Biochemist: This site on a DUF6429 domain-containing protein from Pseudomonadota is mostly loops, with greasy side chains set among acidic and basic ones. How does a nanobody cover the hydrophobic parts without stranding a charge away from water?

The target sequence: MGDPEIDVDLIDEAVLALMFLTLQREDRQLPIWRAWKSFDWAAMGRLHEKDLILDPVGKAKSVVITEEGRRRSEAAFYRLFACREESQATSEG

The starting nanobody: EVQLVESGGGLVQPGGSLRLSCTTSTSIKRILFTGWYRQAPGKQRELVASIFTSGRRYYADSMKGRFTISRDNARNTVFLEMNNLTTEDTAVYYCNAVLLNPDGDLIRYWGQGTQVTVSS

This is the structural model for those sequences.
């Protein structure tokens, strides 16, 4: 009846998935990654509260993403945007 | 500016053990990760071990099982326990700290190094 409720966790998942596209390795030896941060500040704050990114506040155009954030960004990207999991029949390997 | 002071190096026989310490001038909780690198004569500086604010630890493959990194947040100190040392572990060992500055850049700080010499 009323307006649909917005699931902000799904917003955060979409933002995280898009950050996958801009992942860059910061260090040759340590698993330190950065991603672009030009997204809704409330979502960036929630991703930080979830320990998926480090503090996004600052002048840099990118933010350090945690190891868990990186893994979830890849998973979210393929879950949301990969074409092969629709209702059409597919062959399983 | 963050200052790092290493200690605990020295001369040890093969098979022996040493414990290195690194004390930081700022709270260790504010440091994203602290670690140890080493440099043998004529070689490039290489990662030994690192510990992140989360407590996650990383070791170079060659140190697997012989070295342990740990921290004491109350004393702003990170430790490297080195066991079963061989002559190939002879190097200057450097403490390293990385912080996120207010602009979002990662800033690295290095200590002066402490000599570890393993000889029979």
């Amino acid at each position: 009846m009323g307006d649909p409720e917005i699931d902000v966790d799904l917003i955060d998942e979409a933002v995280l998935a898009l950050m996958f596209l801009t992942l860059q390795r910061e260090d040759r030896q340590l698993p330190i990654w950065r991603a672009w941060k030009s997204f809704d500040w409330a979502a960036m704050g929630r991703l930080h509260e979830k320990d998926l990114i480090l503090d996004p506040v600052g002048k840099a155009k990118s933010v350090v993403i945690t190891e868990e954030g990186r893994r979830r960004s890849e998973a979210a990207f393929y879950r949301l945007f990969a074409c092969r999991e629709e209702s059409q029949a597919t062959s399983e390997g | 500016e963050v200052q790092l002071v290493e200690s605990g190096g020295g001369l040890v026989q093969p098979g022996g053990s040493l414990r290195l310490s690194c004390t930081t001038s700022t709270s260790i909780k504010r440091i994203l990760f602290t670690g140890w690198y080493r440099q043998a004569p004529g070689k490039q500086r290489e990662l030994v071990a690192s510990i992140f604010t989360s407590g996650r630890r990383y070791y170079a493959d060659s140190m697997k099982g012989r070295f342990t990194i740990s921290r004491d947040n109350a004393r702003n100190t990170v430790f490297l326990e080195m066991n079963n040392l061989t002559t190939e572990d002879t190097a200057v060992y450097y403490c390293n700290a990385v912080l996120l500055n207010p602009d979002g850049d990662l800033i690295r700080y290095w200590g002066q190094g402490t000599q570890v010499t393993v000889s029979s």

Structural biologist: We can compare each step with the incumbent, the best design so far. All structures and outcomes here are computed, not measured. Numbering runs sequentially along each chain, without an antibody scheme. The starting design has no reliable pose, so I can't assign it contacts.

Biochemist: Would G104→Q, in the binder's CDR3, help or hurt the predicted interaction?

Structural biologist: Hurt, and the pose stays uncertain. Glutamine adds a polar side chain and restricts the backbone, but no contact tells us whether either matters.

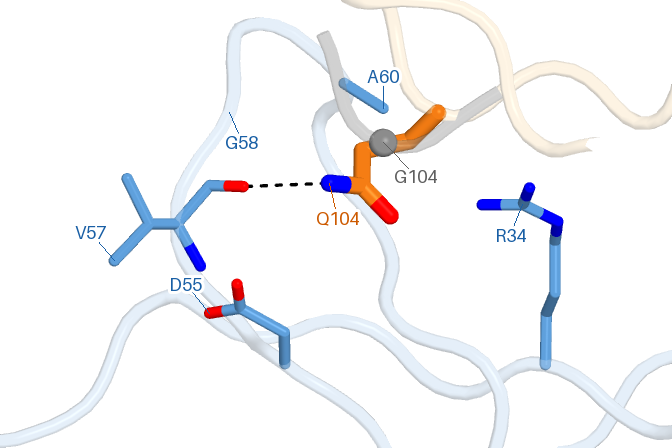
G104→Q with target R34, D55, V57, G58 and A60, showing the old side chain in gray, the new in orange and target residues in blue. Dashes in these pictures mark polar contacts in a single prediction; the text goes by what most predictions agree on, which may be fewer bonds.

Biochemist: Is predicted binding lower or higher after Y58→Q, in CDR2?

Structural biologist: Lower, again without a dependable pose. Glutamine can still form hydrogen bonds, so perhaps the aromatic ring is missed.

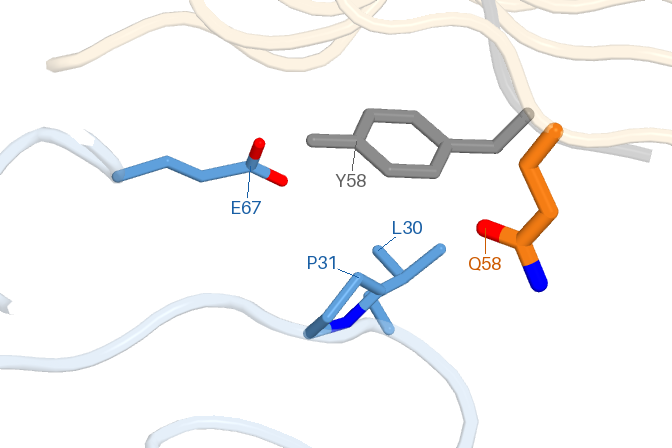
Y58→Q with target L30, P31 and E67.

Biochemist: Back in CDR3, does G104→I hurt binding?

Structural biologist: No, predicted binding is essentially unchanged, and the start remains the incumbent. The placement is unresolved, but this position apparently tolerates some bulk.

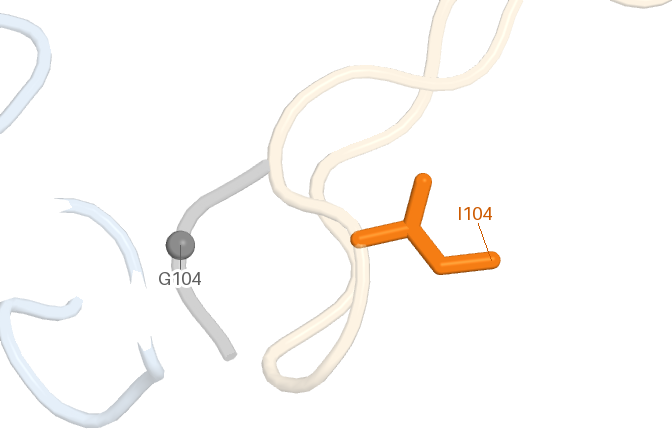
G104→I, with the old binder laid onto the new pose and no target residue near enough to draw.

Biochemist: R108→L removes a positive charge from CDR3. Is its effect on affinity positive, negative or null?

Structural biologist: Negative, by prediction. Leucine also gives up side-chain hydrogen bonding, though I have no trustworthy contacts to explain the loss.

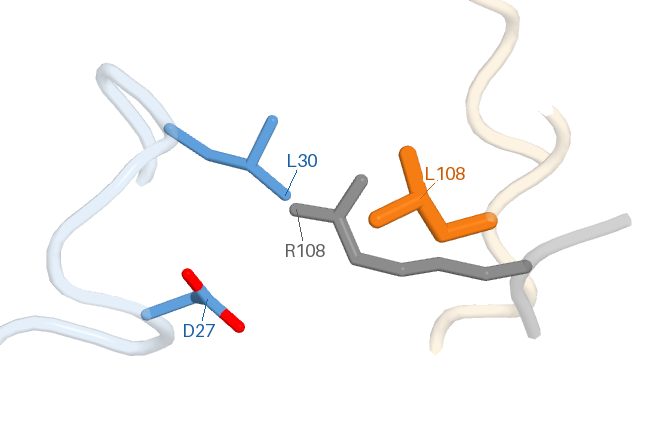
R108→L with target D27 and L30.

Biochemist: Would F33→K, in CDR1, help or hurt?

Structural biologist: It is expected to hurt. The pose is still unclear, so I can only suggest that a charged amine is harder to bury than a phenyl ring.

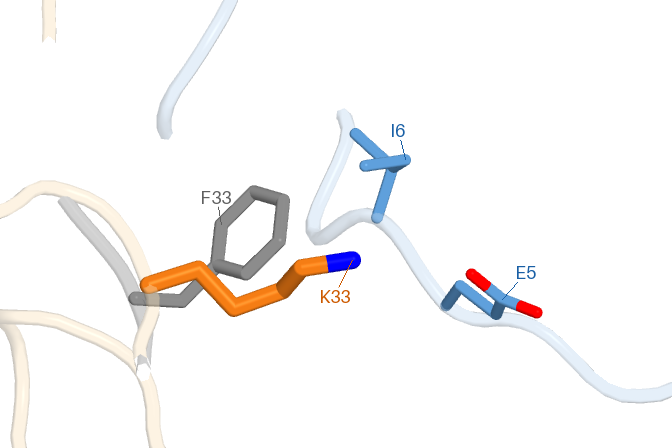
F33→K with target E5 and I6, the old binder laid onto the new pose.

Biochemist: Is binding lower or higher after D103→V, in CDR3?

Structural biologist: Lower in the model, with no settled pose. Aspartate often supports turns, which branched, nonpolar valine may do less well.

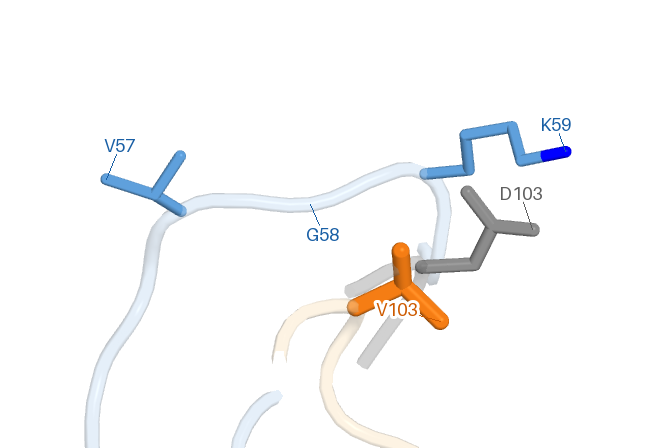
D103→V with target V57, G58 and K59.

Biochemist: Does Y58→N, which puts a short amide in CDR2, hurt binding?

Structural biologist: Yes, it hurts predicted binding. I can't locate its partners, but neither amide substitutes for tyrosine, suggesting that polarity alone is insufficient.

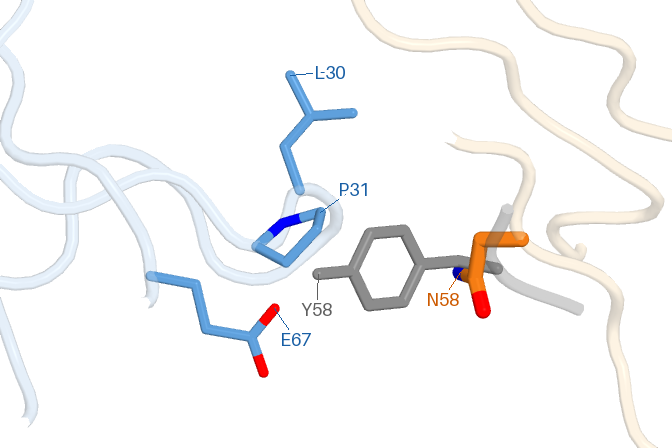
Y58→N with target L30, P31 and E67.

Biochemist: D103→E keeps the CDR3 charge and adds a methylene. Is the effect positive, negative or null?

Structural biologist: The computed effect is negative, and the pose remains doubtful. Since valine loses too, aspartate's particular combination of length and polarity may matter.

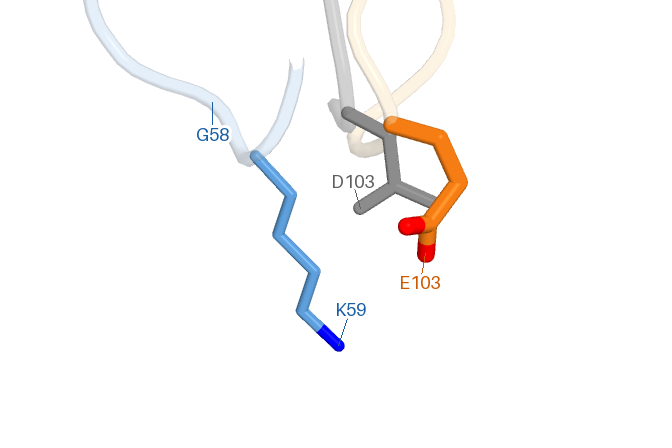
D103→E with target G58 and K59.

Biochemist: Next door, would P102→Q help or hurt?

Structural biologist: Neither, really, in the prediction. Releasing proline's backbone constraint brings no clear pose, and the edit isn't kept.

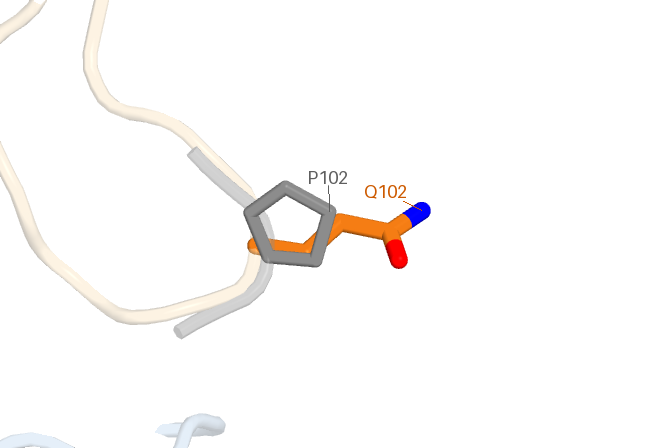
P102→Q, with no target residue near enough to draw.

Biochemist: Is binding lower or higher after L100→F, also in CDR3?

Structural biologist: Predicted binding is lower. Both residues are hydrophobic, so size or shape may be responsible, but the geometry is too uncertain to say.

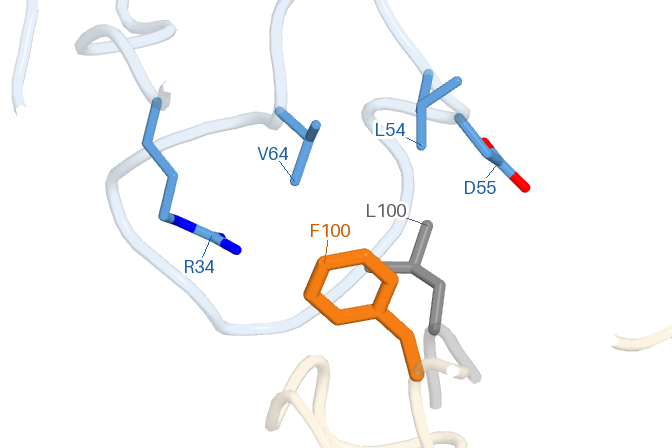
L100→F with target R34, L54, D55 and V64.

Biochemist: Does Y58→M, a nonpolar replacement in CDR2, hurt binding?

Structural biologist: Yes, as modelled. There are no firm contacts to read, but a flexible hydrophobic chain seems unable to stand in for the ring either.

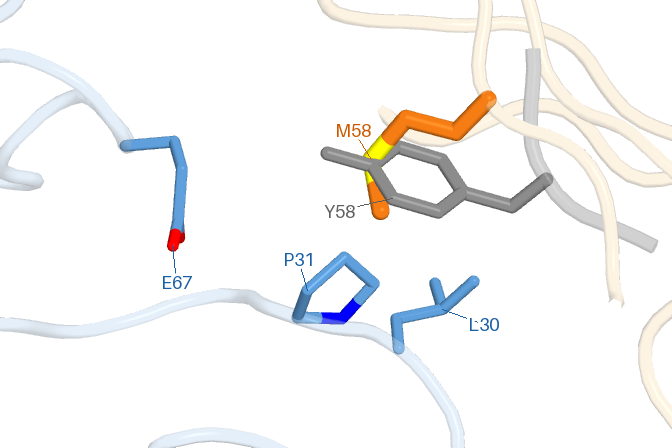
Y58→M with target L30, P31 and E67.

Biochemist: Is the effect of L106→W, in CDR3, positive, negative or null?

Structural biologist: Negative for predicted affinity. The indole might be too bulky, though without a credible pose that is a guess.

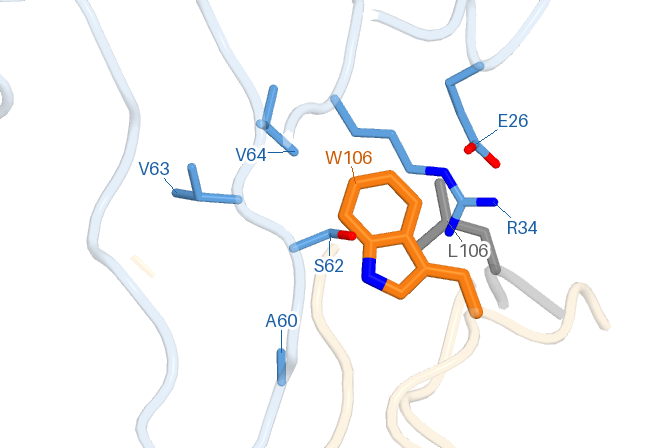
L106→W with target E26, R34, A60 and V64 among those drawn, the old binder laid onto the new pose.

Biochemist: Would a positive charge in CDR2, through Y58→K, help or hurt?

Structural biologist: Hurt, the prediction says, with the placement still undetermined. Amides, a thioether and an amine all fall short, which points to a preference for tyrosine's ring.

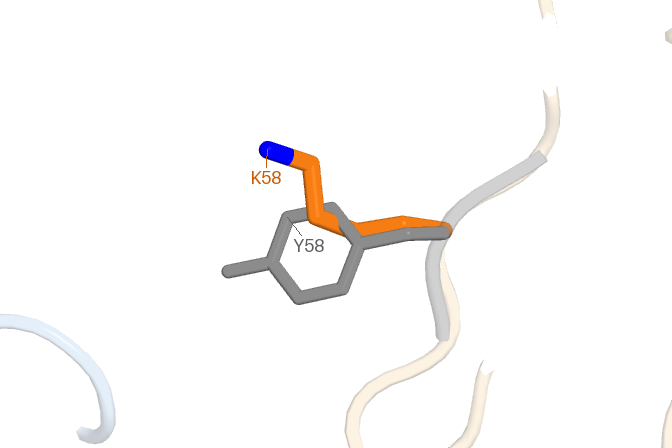
Y58→K, with the old binder laid onto the new pose and no target residue within drawing range.

Biochemist: So the incumbent is still the start, with its contacts unknown. Is binding lower or higher after D105→Y, in CDR3?

Structural biologist: Predicted binding is higher, and this becomes the incumbent. A credible pose now appears, with binder Y105 resting against target A60. A ring probably covers alanine's small nonpolar surface better than a carboxylate, which prefers to stay hydrated.

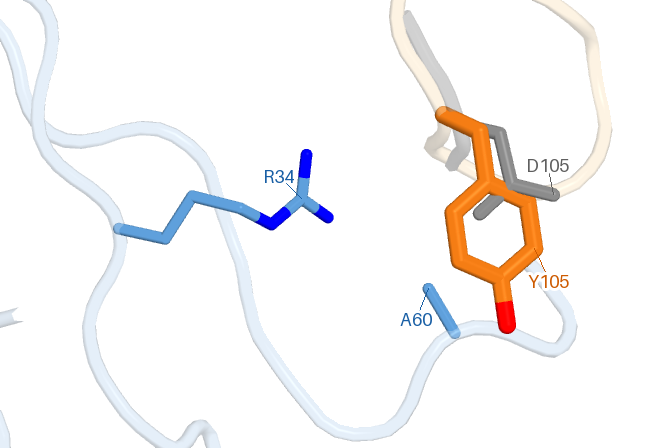
D105→Y with target R34 and A60.

Biochemist: Y105→V swaps that ring on target A60 for a smaller hydrophobic group. Does it hurt binding?

Structural biologist: Yes, predicted binding falls sharply, so Y105 stays. The pose becomes unreliable again. Hydrophobicity alone seems insufficient, and valine may lack the ring's reach and flat face.

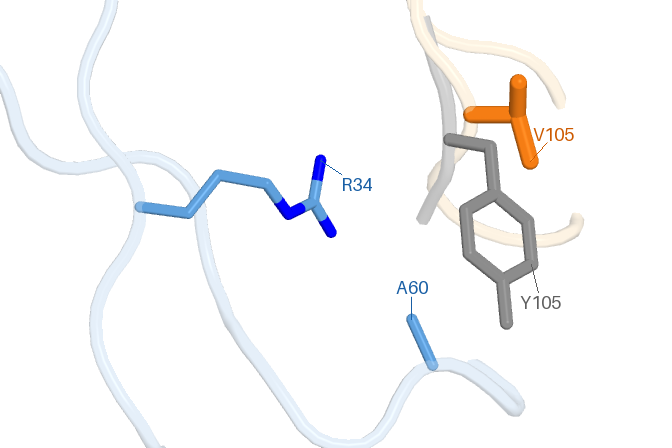
Y105→V with target R34 and A60.

Biochemist: In the incumbent, R108 of CDR3 forms a salt bridge with target D27. Is the effect of R108→Y positive, negative or null?

Structural biologist: Strongly positive in the prediction, so it joins Y105 in the incumbent. Y108 makes a hydrogen bond to target D27 instead. Elsewhere, the backbone of binder framework residue L47 gains a hydrogen bond to target Q29, binder L106 trades target V64 for I32, and binder S50 loses contact with target L30.

Tyrosine may satisfy the acid while suiting its greasy surroundings better than arginine does. Leucine, which loses in the starting background, cannot offer that bond. Some of the gain could also come from the wider rearrangement.

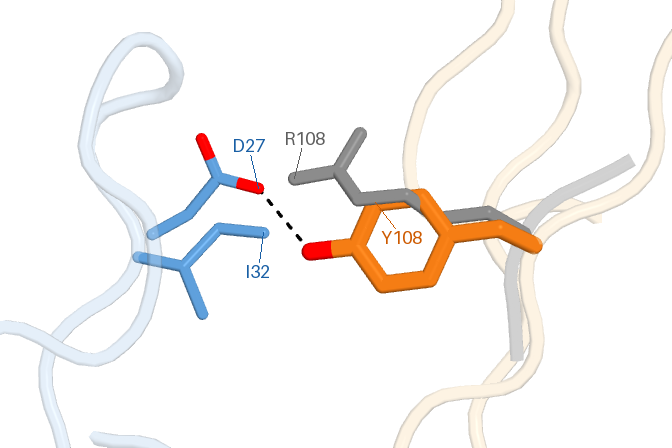
R108→Y with target D27 and I32.

Biochemist: This step pairs L32→F with F33→P in CDR1. Binder L32 touches target L54, while binder F33 lies against target L30, P31 and I32. Would the pair help or hurt?

Structural biologist: It is predicted to help, and both edits are carried forward. Binder F32 spans target I32, L54 and V64, while binder P33 keeps only target I32. Binder F52, R56 and L100 also gain contacts with target I32, P31 and D55, respectively.

Moving the ring along by one position may cover the hydrophobic patch better, and proline may steady the loop. The edits arrive together, so neither can take the credit alone.

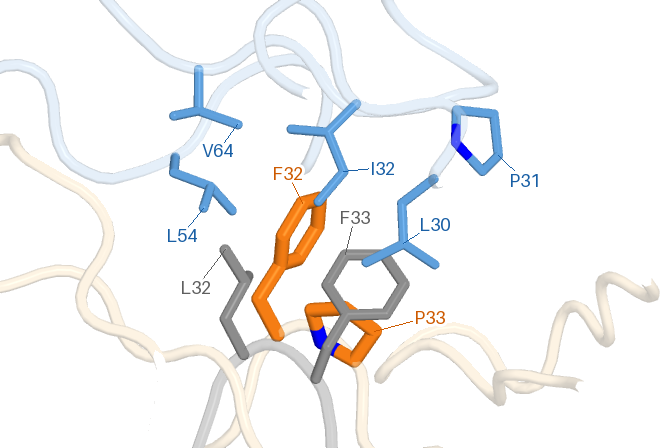
L32→F and F33→P with target L30, P31, I32, L54 and V64.

Biochemist: In CDR3, the backbone of G104 hydrogen-bonds to target R34, and Y105 still sits on target A60. Is binding lower or higher after G104→T with Y105→F?

Structural biologist: Lower, as computed, so the incumbent stands. T104 keeps the backbone bond and F105 keeps the packing, so the contacts don't explain it. Threonine might strain the loop, although isoleucine is tolerated there in the starting design, or tyrosine's hydroxyl might matter. This step can't separate the two.

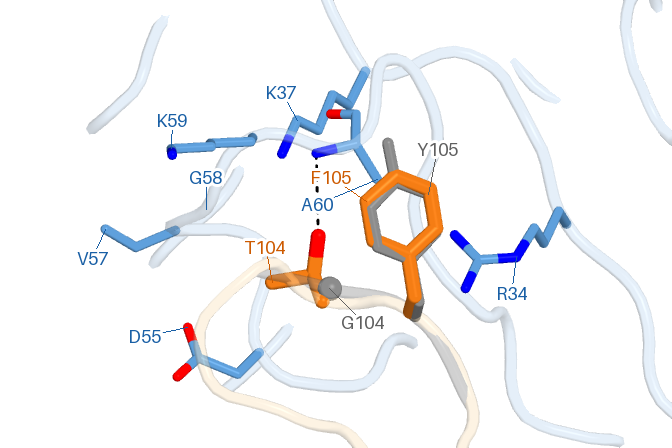
G104→T and Y105→F with nearby target residues, including R34, K59 and A60.

Biochemist: F52, in CDR2, lies against target P31 and I32, and binder G104 has its backbone bond to target R34. Does F52→K together with G104→Q hurt binding?

Structural biologist: Yes, the predicted loss is large, and neither edit is kept. The binder no longer has a well-defined placement. Lysine would bring charge to a nonpolar surface, a plausible cost, but G104→Q also loses by itself in the starting design, so I can't blame lysine alone.

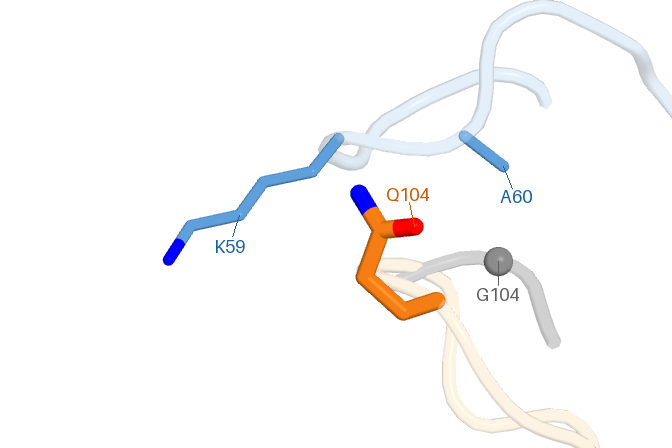
G104→Q with target K59 and A60, the variant laid onto the earlier design's pose.

Biochemist: Which design comes out best overall?

Structural biologist: The one carrying L32→F, F33→P, D105→Y and R108→Y. Its predicted binding is far better than the start's, and its interface is modelled with confidence.

Its sequence: EVQLVESGGGLVQPGGSLRLSCTTSTSIKRIFPTGWYRQAPGKQRELVASIFTSGRRYYADSMKGRFTISRDNARNTVFLEMNNLTTEDTAVYYCNAVLLNPDGYLIYYWGQGTQVTVSS

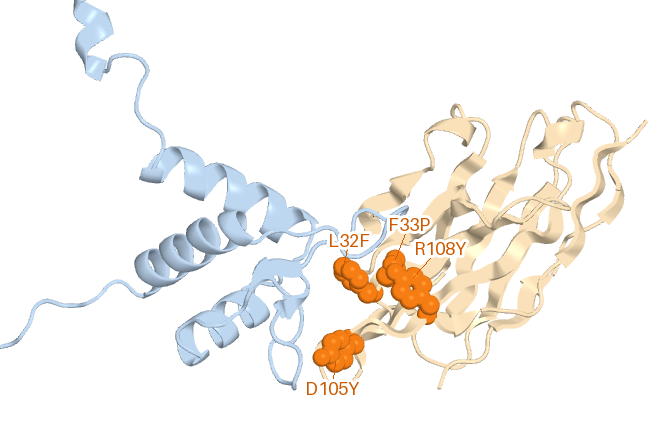
The whole final complex, with the target in pale blue, the binder in pale orange and side chains that differ from the start as orange spheres.

Biochemist: What does this target want from a binder, then?

Structural biologist: The predictions favor a hydrophobic center with polar contacts around it. In CDR1, that means aromatic F32 over target I32, L54 and V64, paired with compact P33. In CDR2, it means rings at F52 and Y58, both against target P31. In CDR3, they favor leucines over the larger aromatics tried, with L100 on target L54 and D55, and L106 touching target E26, I32 and V64 in the final model.

The clearest single gains come from tyrosines at binder 105, against target A60, and binder 108, hydrogen-bonded to target D27. Binder R56 adds a salt bridge to target E67, though no step tests it. Other polar links use the binder's backbone: L47 to target Q29, D103 to the backbone of target K59 and A60, and G104 to target R34. Nothing tried improves on that aspartate and glycine.

The predictions argue against replacing binder Y58 with the nonaromatic residues tried, shrinking Y105 to valine and, more tentatively, putting lysine at binder 33 or 52, where it would face the hydrophobic patch.